The target is a DUF1330 domain-containing protein from an unclassified Sphingobium, and the sequence used may be a single domain of it. The binder is an 83-residue minibinder.

Target sequence: MTIYIVSAMDKHDERLYAEYEADAHATFAGHDDIEILAISDHVRAIEGEPPGQRMVLIRAADEAAFDRWYHSPAYQAAKAKRLAASHARFTVMLD

Starting binder sequence: MSERRRRRRRNIELVGKLRAGRARGMSAREAVRAVRGELKKDISFAKSALRYVRRLARVDFGNRETLEELADALEEMIEELEQ

Modelled complex:
Amino acid sequence: MTIYIVSAMDKHDERLYAEYEADAHATFAGHDDIEILAISDHVRAIEGEPPGQRMVLIRAADEAAFDRWYHSPAYQAAKAKRLAASHARFTVMLD
Amino acid sequence: MSERRRRRRRNIELVGKLRAGRARGMSAREAVRAVRGELKKDISFAKSALRYVRRLARVDFGNRETLEELADALEEMIEELEQ
């Protein structure tokens, strides 16, 4: 069953975050069942408050597909850079 | 692995190299020149990679400018290689 992942965060180290992005992008090469749907650094509120400066929307073929990618050694190594370069607001699954 | 899957993987790997170069401080032209040999060996792949970068720029709004610079540099390189 198709699922969606939504993340919100604030970057505080742009260079290290760009390194994370390069590493994270490369991890999709082994996971053709994950797709980036949108990434924005200029989140605008229509109602309420924006949850962060940056939001990411990803689609996965199912929860198992997401789990394989998310817990892969390559993505976990990239994630360390993301956590050092940004303040995570949330990462949630819409299933 | 299907041909479509192999093409996707190859595109992603190339763009990953380009983005890594940009993250280390290379210009778009410098990053693309670093993979010139790979592009020269397969112009059809180079054109596929260019299309992929442009599609990525349409969904990755936060990195649009950087991705468009890479696309422009790729297009310039392809034109050079085809002469």
């Amino acid at each position: 069953m198709t699922i969606y992942i939504v993340s919100a965060m604030d970057k505080h180290d742009e260079r290290l975050y760009a390194e994370y992005e390069a590493d994270a992008h490369a991890t999709f090469a082994g996971h053709d069942d994950i797709e980036i749907l949108a990434i924005s650094d200029h989140v605008r509120a229509i109602e309420g408050e924006p949850p962060g400066q940056r939001m990411v929307l990803i689609r996965a073929a199912d929860e198992a597909a997401f789990d394989r990618w998310y817990h892969s050694p390559a993505y976990q190594a990239a994630k360390a850079k993301r956590l050092a370069a940004s303040h995570a607001r949330f990462t949630v699954m819409l299933d | 692995m299907s041909e479509r899957r192999r093409r996707r993987r190859r595109n992603i790997e190339l763009v990953g190299k380009l983005r890594a170069g940009r993250a280390r401080g290379m210009s778009a032209r410098e990053a693309v020149r670093a993979v010139r040999g790979e592009l020269k060996k397969d112009i059809s792949f180079a054109k596929s990679a260019l299309r992929y970068v442009r599609r990525l720029a349409r969904v990755d709004f936060g990195n649009r400018e950087t991705l468009e610079e890479l696309a422009d540099a790729l297009e310039e390189m392809i034109e050079e290689l085809e002469q």

All structures and binding outcomes here are computational estimates drawn from predicted interfaces; nothing has been measured in the lab.

### Trial 1: G16S/A20L

This design changed two small residues on the binder's helix 1, G16 to serine and A20 to leucine. It is predicted to bind far better than the start, and it became the running best.

Before the edits, G16 made only slight contact with the target's A22 and H25, and A20 only slight contact with A22. S16 sat against A26 and hydrogen-bonded to its backbone, while L20 covered E19 and A22. Elsewhere, the binder's R24 formed a salt bridge with E19, and L56 reached H25. A likely reason is that two nearly bare positions gained side chains able to use the helical surface opposite, though the pair was tested together and the gain can't be divided between them.

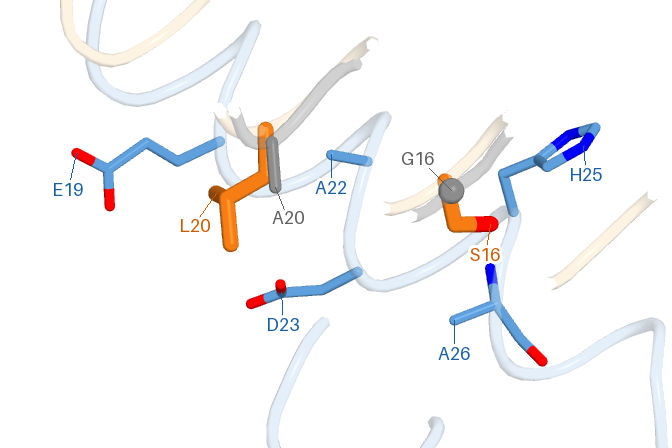
Close-up of G16S/A20L, with the old side chains in gray, the new ones in orange and target residues E19, A22, D23, H25 and A26 in blue. The close-ups each come from a single predicted structure, whose polar contacts are dashed; a bond that most other predictions lack is treated as absent in the text.

### Trial 2: R19M/G62A

Here R19 on helix 1 became methionine and G62, in the loop after helix 3, became alanine. The predicted effect is positive, a plain gain over the running best, and both edits were carried forward.

R19 had paired its charge with the target's E21 and rested on A22. M19 gave up the salt bridge but touched E21, A22 and H25. G62 had only a backbone-backbone hydrogen bond with I39; A62 kept it and added side-chain contact with I39, S40 and D41. The broader contact at both sites probably outweighed the lost ion pair, but neither edit was isolated.

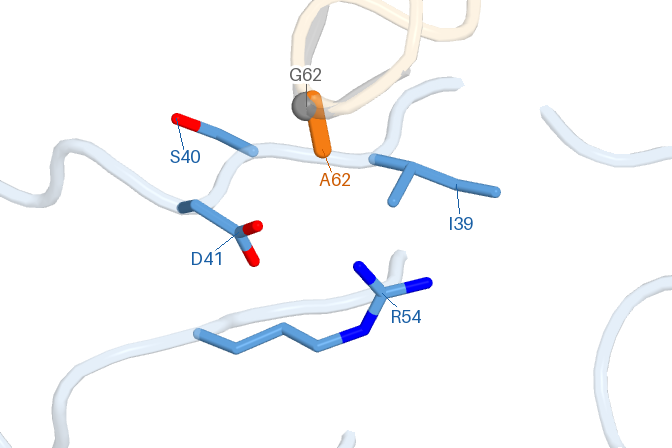
Close-up of G62A with target residues I39, S40, D41 and R54.

### Trial 3: R5H/R8M/F61R

Two helix 1 arginines were replaced, R5 by histidine and R8 by methionine, and F61 in the loop became arginine. This design comes out behind the running best in the prediction, so none of the three edits was kept.

H5 swapped a salt bridge with the target's D32 for a hydrogen bond. R8 had hydrogen-bonded to the backbone of F28 and lain against D32; M8 held no lasting contact. R61 kept the backbone pairing with I39 but lost the phenylalanine's side-chain contact there. A new hydrogen bond from the binder's R24 backbone to R15 evidently didn't compensate. The loss of polar and charged contacts near D32 is a plausible contributor, but the blame can't be assigned to one edit.

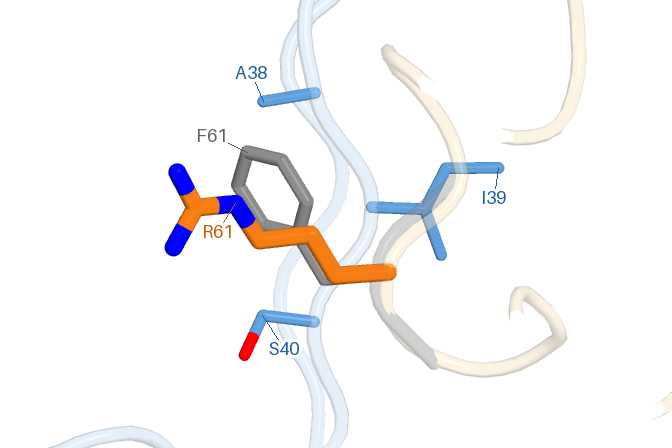
Close-up of F61R with target residues A38, I39 and S40.

### Trial 4: M19H/A62Q

This design revisited both positions from the second trial, putting histidine at 19 on helix 1 and glutamine at 62 in the loop. It is predicted to bind far worse, and the running best stayed as it was.

In the running best, M19 touched E21, A22 and H25, while A62 paired backbone to backbone with I39 and touched I39, S40 and D41. With both replaced, the model gave no dependable placement of the binder, so the new contacts can't be read. One possibility is that these more polar side chains suit the two contact patches poorly, but the contacts can't confirm it or say which edit mattered more.

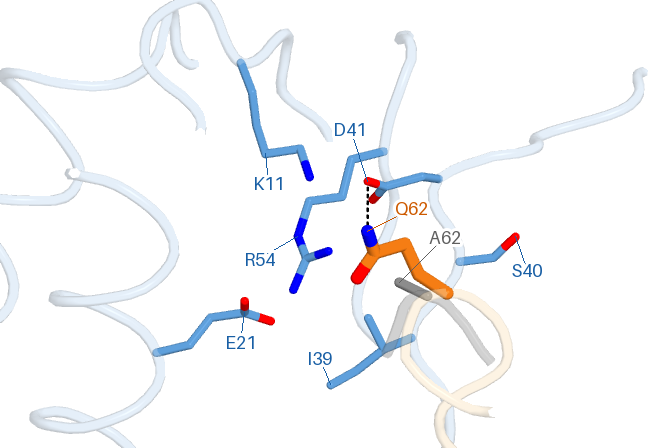
Close-up of A62Q with target residues K11, E21, I39, S40, D41 and R54.

### Trial 5: R7Q/L56Y/D60N

The edits were R7 to glutamine on helix 1, L56 to tyrosine on helix 3, and D60 to asparagine in the following loop. The design is predicted to bind better than the running best, a plain improvement, and all three edits went forward.

Position 7 had no lasting target contact before or after. L56 had touched H25; Y56 touched H25 and I36. D60 had placed a negative charge close to the target's E21, whereas N60 hydrogen-bonded to E21 and still rested on I39. S16 also shifted, now hydrogen-bonding to H25 and to the backbone of A26 rather than that of A22. Removing the like-charge clash at position 60 is a reasonable partial explanation, with the larger aromatic at 56 another candidate.

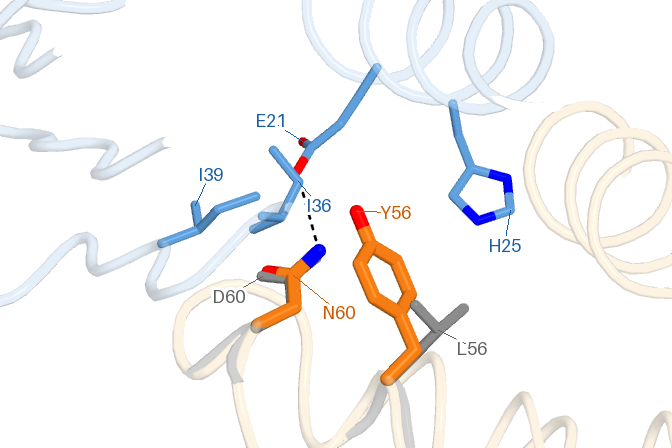
Close-up of D60N/L56Y with target residues E21, H25, I36 and I39.

### Trial 6: M19V/A23Y

Both edits fell on helix 1: methionine to the shorter valine at 19, and alanine to bulky tyrosine at 23. A large predicted loss followed, and neither edit was adopted.

M19 had covered E21, A22 and H25; V19 made only slight contact with A22. A23 had sat against A18 and E19, but Y23 kept only A18. The neighbors suffered too: L20 no longer rested on E19, and R24 lost its salt bridge with that residue. A new hydrogen bond from R8 to the backbone of I34 was the one addition. Tyrosine may simply be too large for the space at 23, although the shortened side chain at 19 could account for part of the loss.

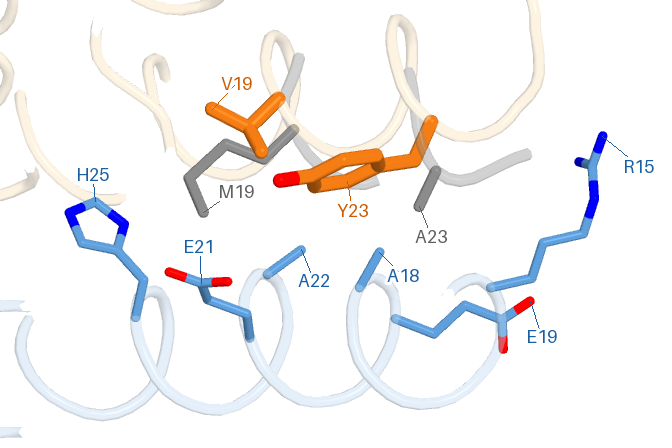
Close-up of A23Y/M19V with target residues R15, A18, E19, E21, A22 and H25.

### Trial 7: R22M/S44P

This design put methionine at R22 on helix 1 and proline at S44 on helix 3. The pair is predicted to be neutral, about level with the running best, and the edits were not carried forward.

Neither position had a lasting target contact before or after the change. The only listed difference was that Y56 no longer rested on I36. The near-unchanged prediction fits two residues that lie outside the contact surface.

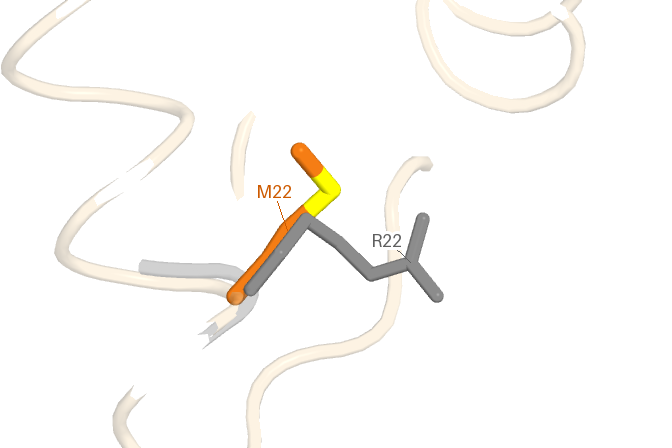
Close-up of R22M, where no target residue is close enough to be drawn.

### Trial 8: A23E/R24D

Two adjacent helix 1 residues became acidic, A23 to glutamate and R24 to aspartate. The combination is predicted to be strongly deleterious, and the running best was retained.

A23 had touched A18 and E19; E23 kept only A18. R24 had formed a salt bridge with E19, despite lying close to the like-charged K81, while D24 made only slight contact with R15. M19 lost its contacts with E21 and H25, and L20 lost E19. The simplest inference is charge: two new acids were placed in a region where the target presents E19 and the binder had answered with a positive side chain.

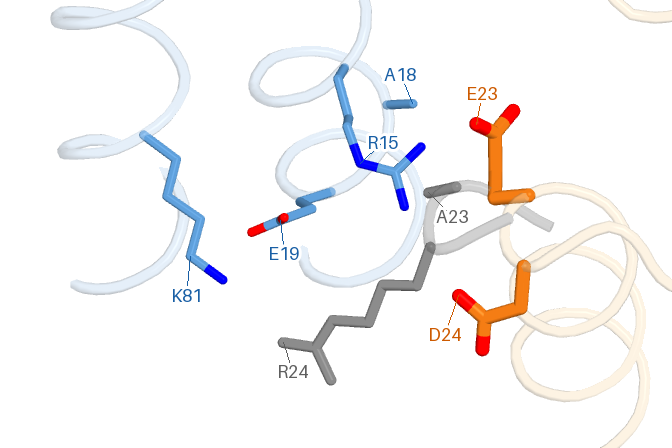
Close-up of A23E/R24D with target residues R15, A18, E19 and K81.

### Trial 9: I12L/S16M/A62G

The edits were leucine at I12 and methionine at S16, both on helix 1, plus a return to glycine at loop position 62. This design is predicted to bind far worse, so the running best did not change.

I12 had rested on H25, A26, F28 and A29. S16 had hydrogen-bonded to H25 and the backbone of A26, and A62 had touched I39, S40 and D41. The prediction did not settle on a reliable pose for the triple variant, so its contacts say nothing firm about the cause. Methionine can't replace the hydroxyl of S16, which may have contributed.

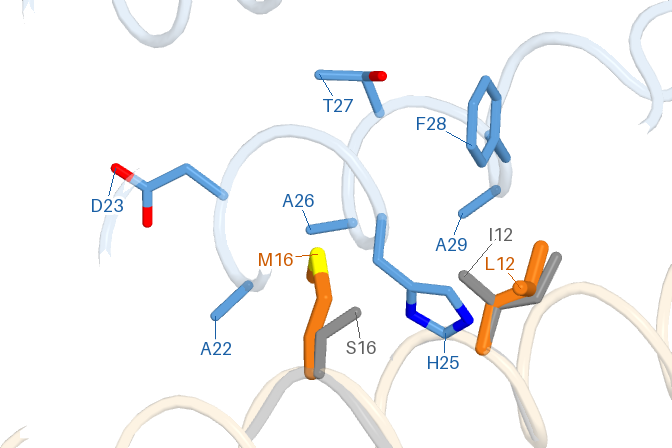
I12L/S16M, with the variant laid onto the earlier design's pose and target residues A22, D23, H25, A26, T27, F28 and A29 drawn.

### Trial 10: R8M/S16E

On helix 1, R8 became methionine and S16 became glutamate. The predicted effect is negative and large; both edits were dropped.

R8 had hydrogen-bonded to the backbone of F28 and H31 and lain against D32, and M8 kept none of that. E16 touched A22 and A26 but lost both serine hydrogen bonds and brought its negative charge close to the target's D23. I12 also lost F28, and M19 lost E21 and A22. Like-charge repulsion at 16 probably hurt, alongside the missing arginine contacts, but the two effects weren't separated.

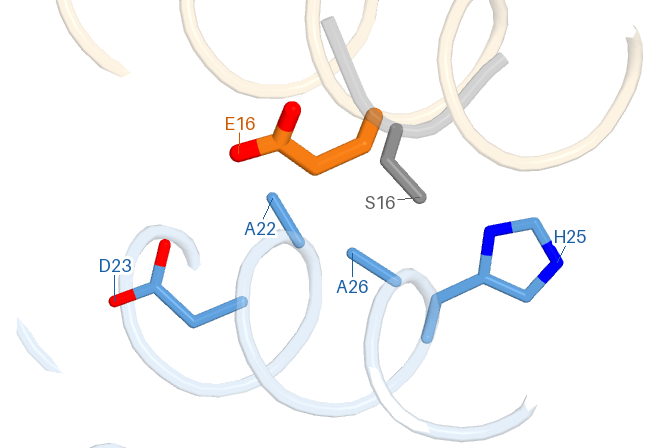
Close-up of S16E with target residues A22, D23, H25 and A26.

### Trial 11: I12L/S16A/V59L

This design combined leucine at I12 and alanine at S16 on helix 1 with leucine at V59 on helix 3. It falls far behind the running best in the prediction, and no edit was kept.

L12 retained H25, F28 and A29 but lost A26. A16 still touched H25 and A26, without either hydrogen bond. L59 kept its backbone pairing with I39 and touched I36 as well as L37, and R8 gained a hydrogen bond to the backbone of I34. The missing serine hydroxyl is the clearest chemical loss, yet the size of the drop isn't fully explained by these contacts.

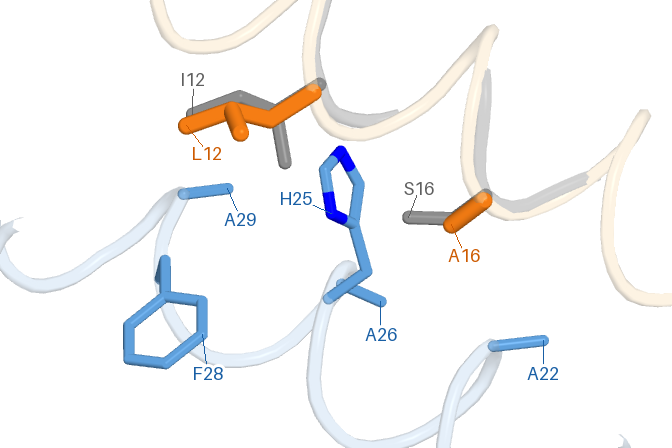
Close-up of I12L/S16A with target residues A22, H25, A26, F28 and A29.

### Trial 12: E13Q/A62P

E13 on helix 1 became glutamine, and A62 in the loop became proline. A predicted loss resulted, and the running best stood.

Q13 made only slight contact with A29, which E13 had covered. P62 still touched I39, S40 and D41 but lost the backbone-backbone hydrogen bond with I39, and N60 lost its hydrogen bond to E21. Proline's backbone has less hydrogen-bonding capacity than alanine's, a likely reason for the broken pairing, though E13Q may have added to the loss.

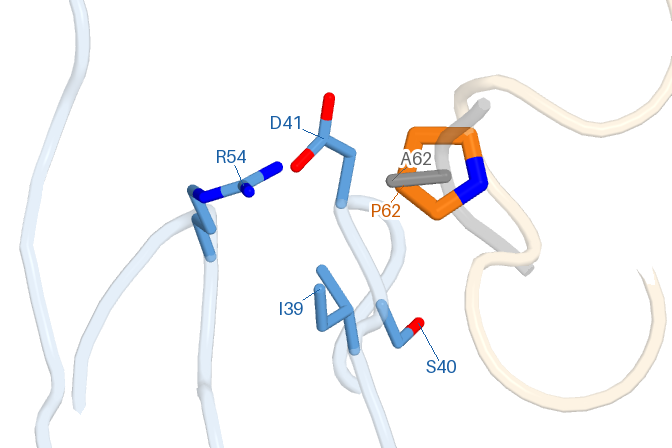
Close-up of A62P with target residues I39, S40, D41 and R54.

### Trial 13: V59I/N63G

V59 on helix 3 was enlarged to isoleucine, and N63 in the loop was cut back to glycine. The design is predicted to bind about as well as the running best, which was left unchanged.

I59 preserved the backbone pairing with I39 and widened the contact from L37 alone to I36, L37 and A38. G63 lost the hydrogen bond N63 had made to E21. The extra nonpolar contact may have offset that loss, but both effects could equally have been small.

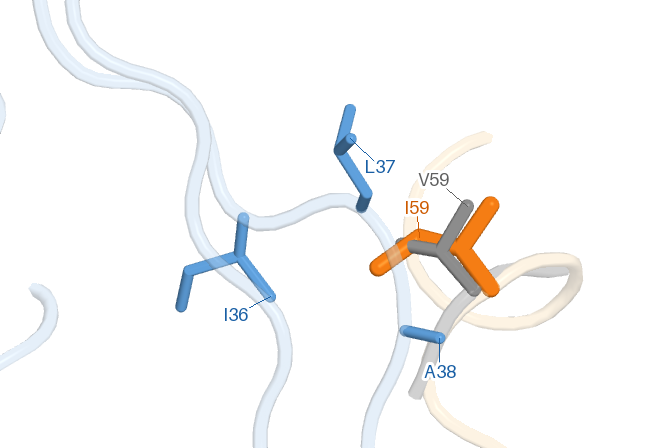
Close-up of V59I with target residues I36, L37 and A38.

### Trial 14: M19A/F61L

This time M19 on helix 1 was shortened to alanine, and F61 in the loop became leucine. The design is predicted to bind worse, and neither edit was carried forward.

A19 made only slight contact with A22, in place of methionine's contacts with E21, A22 and H25. L61 kept the backbone pairing with I39 but lost the side-chain contact with I39 and S40. Both replacements are smaller, so lost contact area is the probable reason, with the shares unknown.

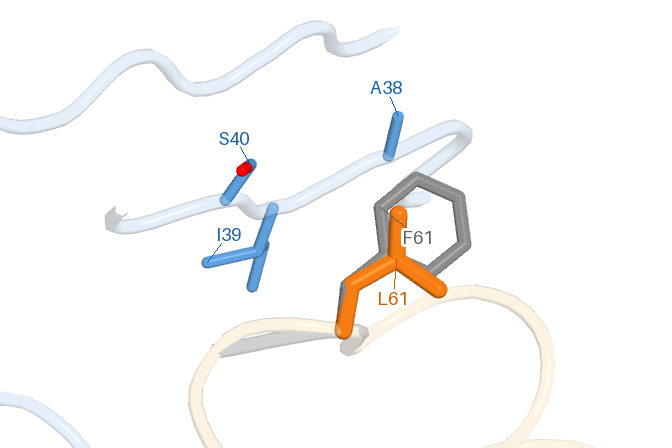
Close-up of F61L with target residues A38, I39 and S40.

### Trial 15: V15L/R24K

Both edits were conservative swaps on helix 1: valine to leucine at 15 and arginine to lysine at 24. The predicted effect is neutral, and the running best remained in place.

L15 touched H25 just as V15 had. K24 kept the salt bridge with E19, losing the arginine's broader contact with that residue but also its closeness to K81. Preserving the positive charge opposite E19 probably explains why so little changed.

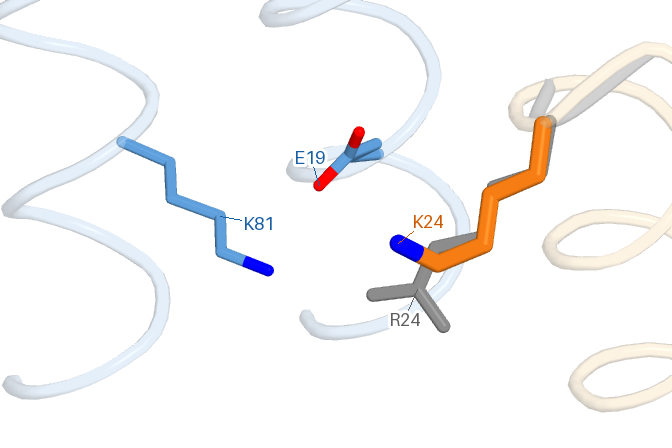
Close-up of R24K with target residues E19 and K81.

### Trial 16: S16T/V59Y

S16 on helix 1 became threonine, and V59 on helix 3 became tyrosine. Together they are predicted to be strongly deleterious, and the running best was kept.

T16 retained both hydrogen bonds and added contact with A22. Y59 still rested on L37 and paired with the backbone of I39. The damage appeared elsewhere: R8 lost the backbone of H31, Y56 lost I36, and N60 lost E21. The added bulk may have disturbed the fit, but the contacts at the edited positions don't explain so large a drop.

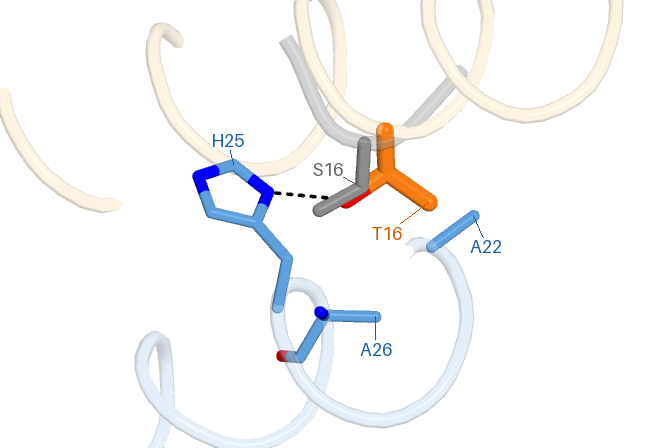
Close-up of S16T with target residues A22, H25 and A26.

### Trial 17: S16M/A62Y

The edits were methionine at S16 on helix 1 and tyrosine at A62 in the loop. This design is predicted to bind far worse, and it did not replace the running best.

S16 had supplied hydrogen bonds to H25 and the backbone of A26; A62 had combined backbone pairing to I39 with compact contact at I39, S40 and D41. No trustworthy arrangement emerged from the model, leaving the replacement contacts unknown. Both new side chains are much larger, so crowding is possible but unproven.

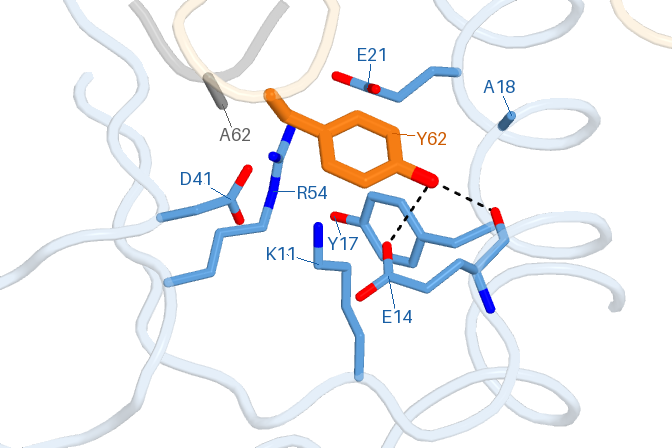
Close-up of A62Y with target residues K11, E14, Y17, A18, E21, D41 and R54.

### Where the design ended up

The overall best was the design from the fifth trial, carrying G16S/A20L, R19M/G62A and R7Q/L56Y/D60N. It is predicted to bind far better than the start.

Final binder sequence: MSERRRQRRRNIELVSKLMLGRARGMSAREAVRAVRGELKKDISFAKSALRYVRRYARVNFANRETLEELADALEEMIEELEQ

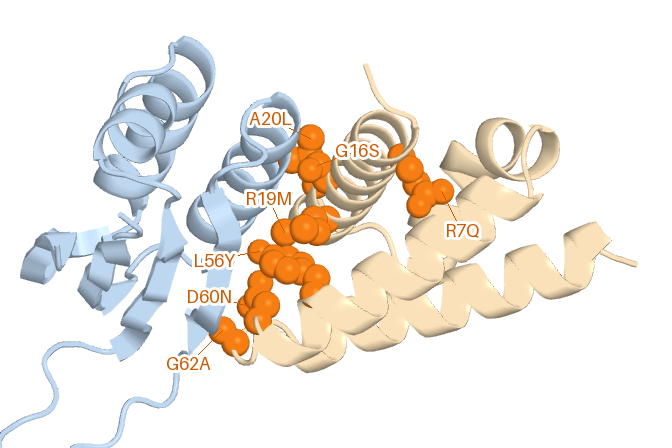
The whole final complex, with the target in pale blue, the binder in pale orange and the side chains that differ from the start as orange spheres.

### What this target wants from a binder

The predictions favor a helix 1 that fits closely against the target's helical surface. Position 16 favors serine, small and able to hydrogen-bond to H25 and the backbone of A26. Alanine, threonine, glutamate and methionine all appeared in designs predicted to be far worse, always with other edits. Position 19 favors methionine's long, nonpolar reach over E21, A22 and H25; histidine, valine and alanine all sat in losing combinations. Leucine at 20 came in with a large predicted gain.

At 23, small alanine looks safest, since tyrosine and glutamate both accompanied large losses. Position 24 wants a positive charge facing E19: lysine was tolerated, while aspartate was part of a much worse design. Arginine at 8 is worth keeping for its contacts around F28, H31 and D32, as both designs with methionine there fell behind.

Along the target's I39 strand, the predictions favor valine or isoleucine at 59, phenylalanine at 61 and alanine at 62, with the backbone pairing left intact. Asparagine at 60 avoids a like charge near E21, and tyrosine at 56 adds contact with H25 and I36.

What to avoid is extra acid near E19, E21 or D23, bulk at 23, and proline at 62. Most edits were tested in groups, so these are preferences to test singly, not settled rules.